# Side-chain replacements in a minibinder against a Clostridium M23 family metallopeptidase

The target was an M23 family metallopeptidase from Clostridium.

Target sequence: MILDYSMDSTVYFPTLDQYKCNPALIIQGDVSEPVAAPAEAQVTEVGSNEEIGNYVVLDLGSGYTAVCGQLKDVQVAQKQYVAKDTILGYVAEPTKYYSIEGNNVYFELMHDGEPVDALDYLE

Starting binder sequence: SAIRRRVFEKMVYYYRQIRRLKKKNPELYKRAKAVFDAGRSEANQTPDPLIMEKLSEEAFAEIEAILAQQ

Folding the sequences together gives this model.
């Protein structure tokens, strides 16, 4: 893990040289490492933006949603159902927003549209 | 970086230990969780990795002392 989740206080982001809340975990990865679904889910969106690169949005059920970003070679499509450990894509080189943090997976967990702490859901 | 990785691994370890307290000893859970949350917040705001590690280790030591009271 490179940058920790925090919505109650700020996190220092080295690339941005800023203190801001972080709705996600920024997880260390190696380029081309496979990124797997954390649980069975439906893919609700496959997209791209400048901050997190290519990303996949997963409906995990019970109001839970996950976003996995910093991907390349996305292997899934919108509306597709996936089992736990289905390969979603592979770790890309980071976007310019995370150049100092380095190679990573962006992982955001939400409940009813609000960011939540993924540490609360570890087995 | 190697420092941030070590701190994160310990953070996950102590969070799991604290979570096990929630049903067994709610008073110790509340104390340990407060120390964990404060240490985590302080670490997240500390740019210097060596200072961040020192602060995190102080919080971990306090949590360990609380865990020893169960």
């Amino acid at each position: 893990m490179i940058l920790d989740y925090s919505m109650d206080s700020t996190v220092y982001f080295p690339t941005l040289d800023q203190y801001k809340c972080n709705p996600a975990l920024i997880i260390q990865g190696d380029v081309s490492e496979p990124v797997a679904a954390p649980a069975e889910a439906q893919v609700t969106e496959v997209g791209s933006n400048e901050e997190i690169g290519n990303y996949v949005v997963l409906d995990l059920g019970s109001g839970y949603t996950a976003v996995c970003g910093q991907l390349k070679d996305v292997q899934v499509a919108q509306k597709q159902y996936v089992a736990k450990d289905t390969i979603l894509g592979y770790v890309a080189e980071p976007t310019k927003y995370y150049s100092i943090e380095g190679n990573n997976v962006y992982f955001e967990l939400m409940h009813d549209g609000e960011p939540v702490d993924a540490l609360d859901y570890l087995e | 970086s190697a420092i941030r990785r070590r701190v994160f691994e310990k953070m996950v370890y102590y969070y799991r230990q604290i979570r096990r307290l929630k049903k067994k000893n709610p008073e110790l859970y509340k104390r340990a969780k407060a120390v964990f949350d404060a240490g985590r917040s302080e670490a997240n705001q500390t740019p210097d990795p060596l200072i961040m590690e020192k602060l995190s280790e102080e919080a971990f030591a306090e949590i360990e002392a609380i865990l020893a009271q169960q």

All structures and binding effects described here were predicted by computation, and none was measured.

## Step 1: Y15->D

Y15, on the binder's first helix, lay against target L119 and hydrogen-bonded to target D120. Its replacement was predicted to be strongly deleterious, and no reliable binding mode emerged. Aspartate probably gave up the nonpolar contact while bringing a negative charge toward D120.

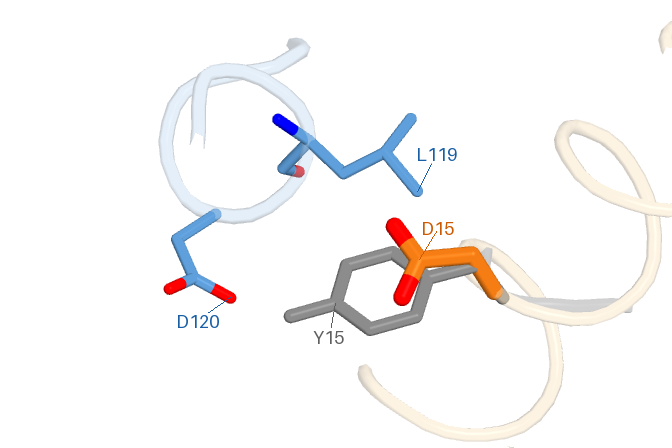
Y15->D beside target L119 and D120, with the old side chain in gray, the new one in orange and target residues in blue. Each close-up shows one of several predicted models, with close polar atoms joined by dashes; the text goes by what most predictions agree on, which may be fewer bonds.

## Step 2: R4->K and M11->F

Both residues belonged to the binder's first helix, where R4 grazed target M1 and I2, and M11 grazed target D4 and L119. Together the replacements were expected to reduce affinity sharply, leaving the binder's placement uncertain. A rigid ring at position 11 may have fitted poorly, but the two effects could not be separated.

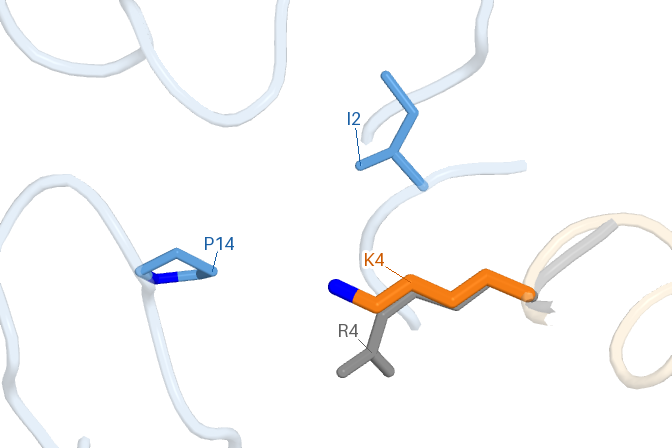
R4->K with target I2 and P14.

## Step 3: N44->T

N44, on the binder's second helix, rested against target D4 and V11, and its main chain hydrogen-bonded to that of target Y12. Threonine was computed to be highly unfavorable, with no dependable pose. Branching so close to the backbone may have disturbed this tight approach to the target's strand.

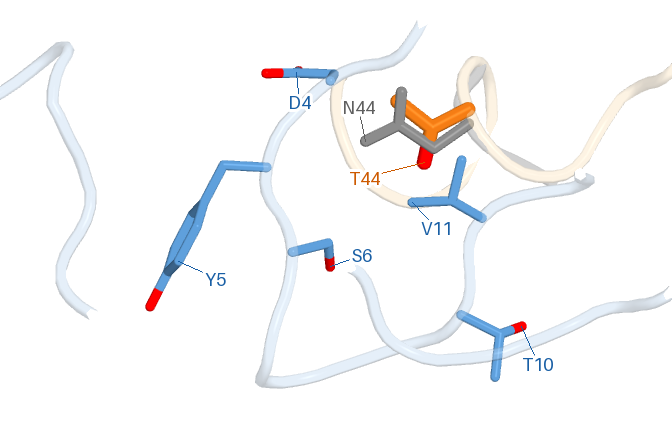
N44->T with target D4, T10 and V11.

## Step 4: R19->P

From the first helix, binder R19 donated a hydrogen bond to the backbone of target L122. Proline was predicted to weaken binding greatly, and the complex could not be modelled with confidence. The likely cause was the loss of that donor, compounded by proline's tendency to break helices.

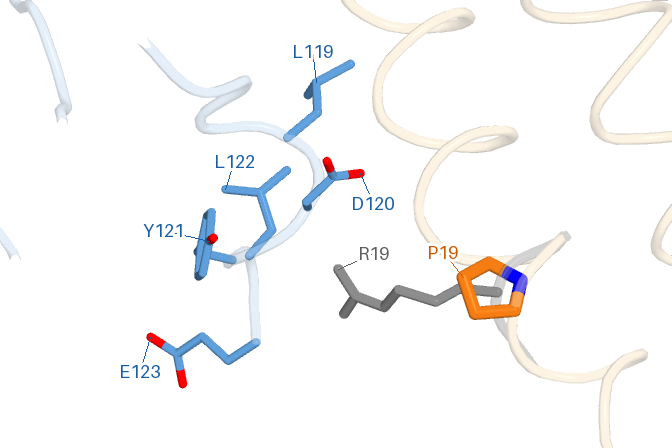
R19->P near target L119 through E123.

## Step 5: F8->D and Q45->F

Binder F8, on the first helix, contacted target M1, while Q45, on the second, hydrogen-bonded to target T10. The pair was computed to be very unfavorable and yielded no convincing pose. Either a new charge beside M1 or a ring unable to bond with T10 could have been responsible.

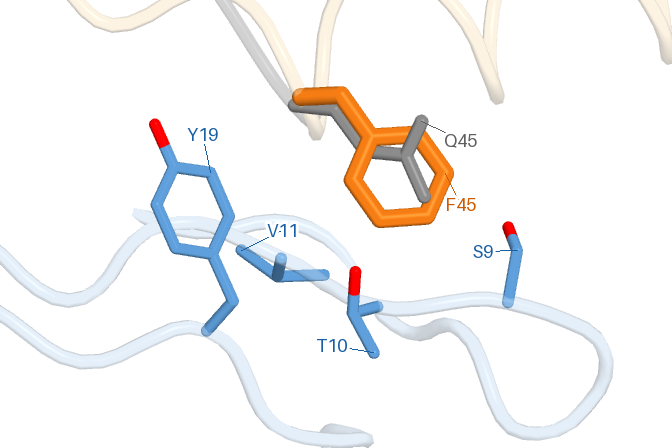
Q45->F with target S9, T10, V11 and Y19.

## Step 6: R4->K and F8->S

On the binder's first helix, R4 lightly touched target M1 and I2, and F8 lay against M1. This combination was predicted to be beneficial and became the incumbent, the best design so far.

K4 kept the light contacts. S8 stayed against M1 and added a hydrogen bond to its backbone, while binder R40 gained packing against target D4. A small hydroxyl side chain may have suited the end of the target chain, although neither replacement was tested alone. The presence of K4 here also pointed to M11->F as the likelier liability in step 2.

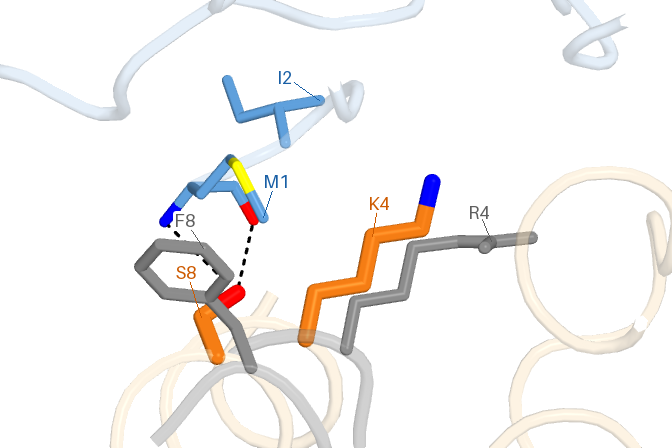
R4->K and F8->S with target M1 and I2.

## Step 7: R5->Q and R40->Q

Binder R5, on the first helix, hydrogen-bonded to target Q28. R40, on the second, lay against target D4 and L119 and formed salt bridges with D4 and D117. A large loss of affinity was expected from the double replacement, which gave no trustworthy pose. Neutral glutamine could not reproduce the salt bridges, but the change at position 5 may also have contributed.

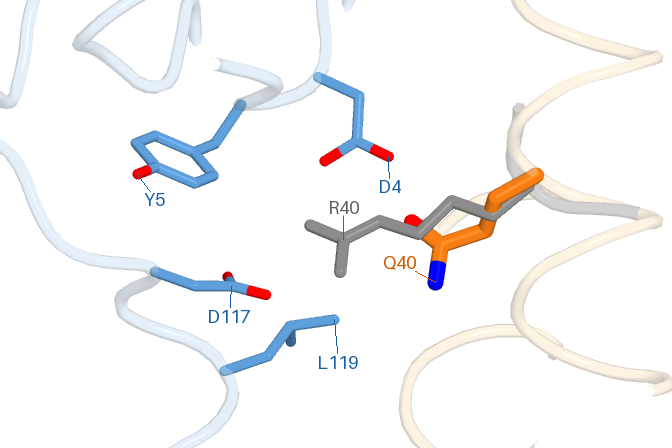
R40->Q with target D4, D117 and L119.

## Step 8: R19->H

In the incumbent, binder R19 hydrogen-bonded to the backbones of target L122 and E123. Histidine was predicted to be severely deleterious, and no clear binding mode was found. Shorter and mostly uncharged, it probably could not serve the target's last residues as arginine had.

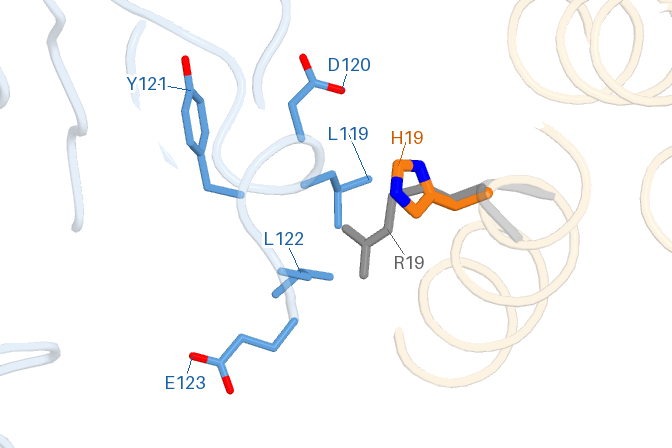
R19->H near target L122 and E123.

## Step 9: P47->W

P47, in a binder loop, sat against target Y12. Tryptophan was computed to be strongly unfavorable, even though it touched target I2, L3, Y12, P14, I100 and E101. These wider contacts did not explain the result. The loop may have depended on proline's rigidity or compactness.

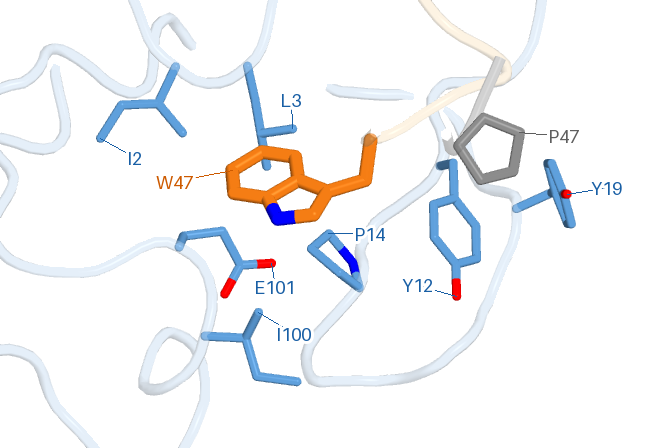
P47->W among target I2, L3, Y12, P14, I100 and E101.

## Step 10: R5->L

Binder R5 supplied the first helix's hydrogen bond to target Q28. With leucine there, binding was predicted to weaken markedly, and the pose became uncertain. Since the variant with glutamine had also fared badly, arginine's length or charge may have mattered beyond simple polarity.

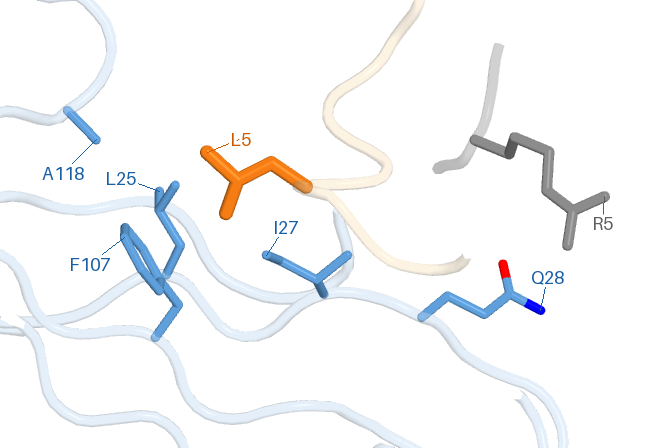
R5->L with target L25, I27 and Q28.

## Step 11: Y15->H and Q45->V

Binder Y15 contacted target L119 and D120 and hydrogen-bonded to the latter, while binder Q45 bonded to target T10. The two replacements were expected to reduce affinity substantially.

H15 preserved tyrosine's contacts, but V45 lost the bond to T10 and lay against target Y19, and the binder shifted. The missing bond was a plausible cause, though the smaller ring at position 15 could not be excluded.

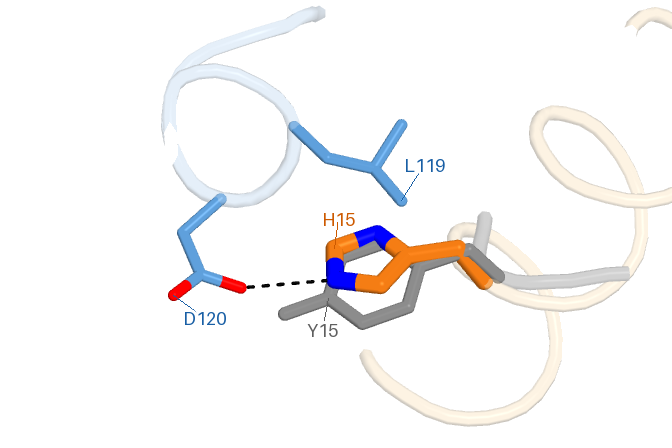
Y15->H with target L119 and D120.

## Step 12: S41->T

S41, on the binder's second helix, hydrogen-bonded to target S9. Threonine was expected to enhance affinity, and the variant became the incumbent, retaining K4 and S8.

T41 only brushed S9, but on the other helix binder R16 gained a hydrogen bond to the backbone of target E123. The local contacts did not account for the improvement, which may have come from a subtle change in how the helices sat.

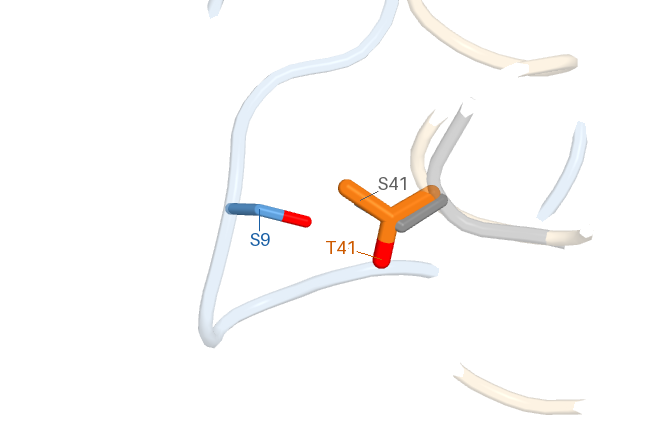
S41->T with target S9.

## Step 13: Y15->M

The ring of binder Y15 still lay against target L119 and D120, with a hydrogen bond to D120. Methionine was computed to be highly unfavorable.

M15 made only glancing contact with L119, and the binder moved. Binder R19 lost its bond to the backbone of target E123, and binder F36 lost contact with L119. A flexible nonpolar chain apparently could not stand in for a ring carrying a hydrogen-bond donor.

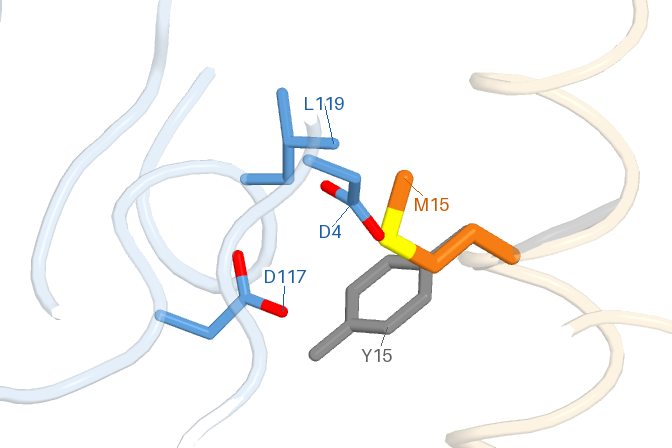
Y15->M with target D4, D117 and L119.

## Step 14: T41->E

Binder T41 had only marginal contact with target S9. Glutamate was predicted to be strongly deleterious and produced no credible pose. A longer, negatively charged side chain was probably hard to accommodate beside this acidic stretch of the target.

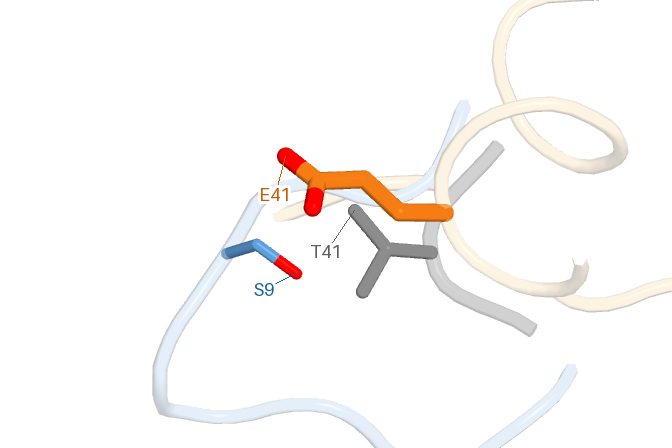
T41->E with target S9.

## Step 15: R19->L

Binder R19 held the backbones of target L122 and E123 through hydrogen bonds. Leucine was predicted to weaken binding considerably.

L19 settled against target D120 and L122, and the pose changed. On the binder's second helix, F36 lost contact with target L119, R40 its packing against target D4, and Q45 its bond to the backbone of target T10. Together with proline and histidine, this suggested that the position needed a long, positively charged donor.

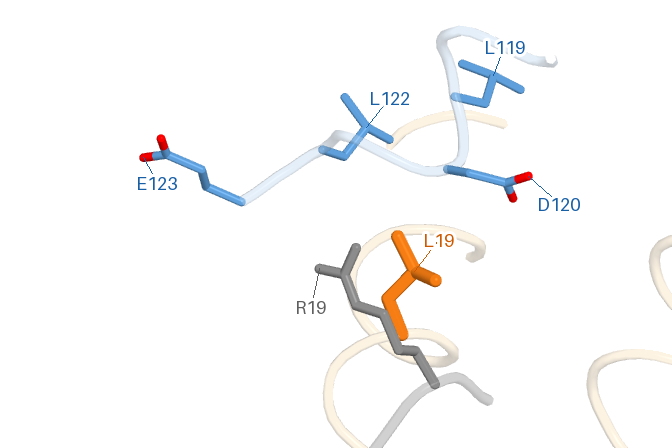
R19->L with target L119, D120, L122 and E123.

## Step 16: Y15->D

The replacement from step 1 recurred in the current incumbent, where binder Y15 contacted target L119 and bonded to D120. Again a steep fall in affinity was expected, with no reliable pose. K4, S8 and T41 evidently did not offset the lost ring and the probable repulsion from D120.

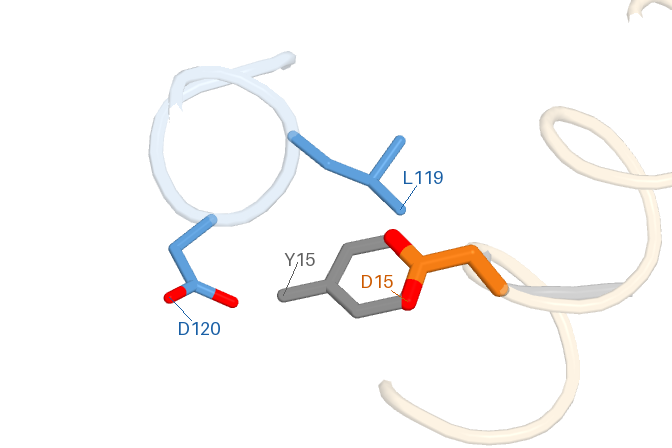
Y15->D with target L119 and D120.

## Step 17: F36->M

F36, on the binder's second helix, rested on target L119. Methionine was computed to be very unfavorable and made no persistent contact with the target.

Binder M11 now met L119, R16 met target L122, and R19 bonded to the backbone of target D120. However, R16 and R19 both lost their bonds to target E123, and R40 lost its packing against target D4. The rigid ring had probably helped keep the surrounding contacts aligned.

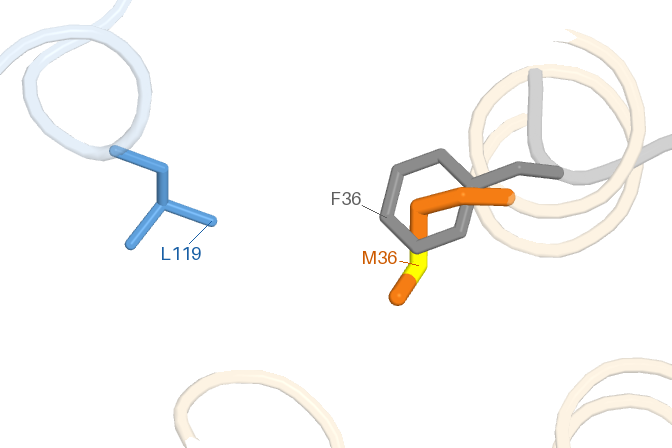
F36->M with target L119.

## Step 18: S8->D

Binder S8 touched target M1 and hydrogen-bonded to its backbone. Aspartate was predicted to be severely deleterious, leaving the binding mode unresolved. Both phenylalanine and serine had been accommodated here, so charge was a likelier problem than size. Aspartate alone could thus have explained step 5.

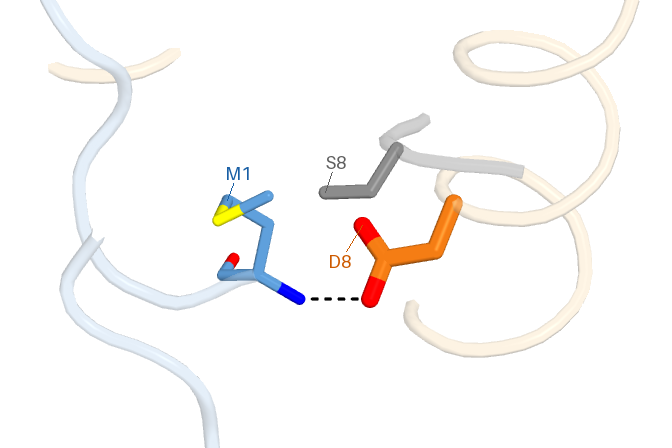
S8->D with target M1.

## Step 19: T41->N

Binder T41 lay at the fringe of contact with target S9. Asparagine was expected to reduce affinity, although less drastically than glutamate, and the incumbent stood.

N41 formed a hydrogen bond to S9, as serine had. Both ranked below threonine, so this bond did not appear to decide the preference.

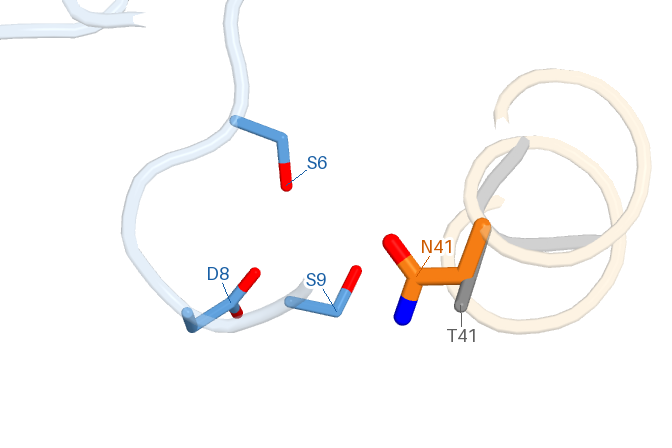
T41->N with target S6, D8 and S9.

## The final design

The best design came from step 12 and carried R4->K, F8->S and S41->T. It was predicted to bind far more strongly than the starting binder, and its interface was modelled with confidence. In that model, binder K4 also lay against target I2 and hydrogen-bonded to its backbone.

Final binder sequence: SAIKRRVSEKMVYYYRQIRRLKKKNPELYKRAKAVFDAGRTEANQTPDPLIMEKLSEEAFAEIEAILAQQ

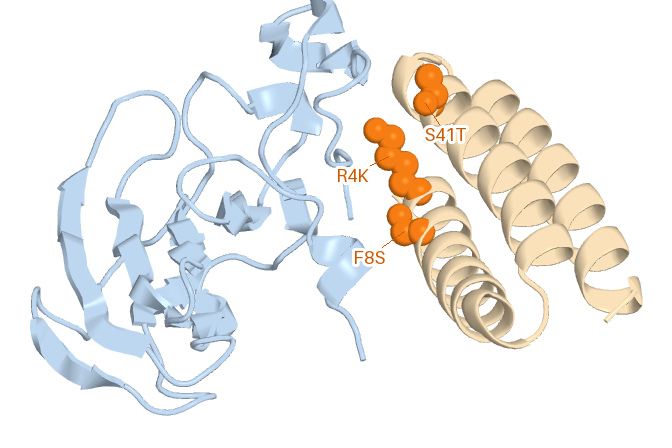
The final complex, with the target in pale blue, the binder in pale orange and the side chains that differ from the start as orange spheres.

## What the target wants from a binder

The predictions favored a binder that engaged both ends of the target sequence. Near the C-terminus, they favored aromatic rings at binder positions 15 and 36 against target L119, with tyrosine at 15 also bonding to D120. Arginine was preferred at 19 for the backbones of target L122 and E123, supported by binder R16 and by V12 against L122.

Near the N-terminus, the favored binder had K4 and S8, introduced together, along target I2 and M1. It kept N44 against target D4, V11 and Y12, P47 against Y12, and a compact threonine at 41. Binder R40 bridged target D4 and D117, and Q45 bonded to target T10, although neither was varied alone. Arginine was also preferred at 5, even though its bond to target Q28 was not among the final model's contacts.

The predictions disfavored acidic residues at binder positions 8, 15 and 41, shorter substitutes for R5 and R19, methionine in place of either ring, threonine at 44 and tryptophan at 47. Additional contacts or a new hydrogen bond did not by themselves improve predicted binding.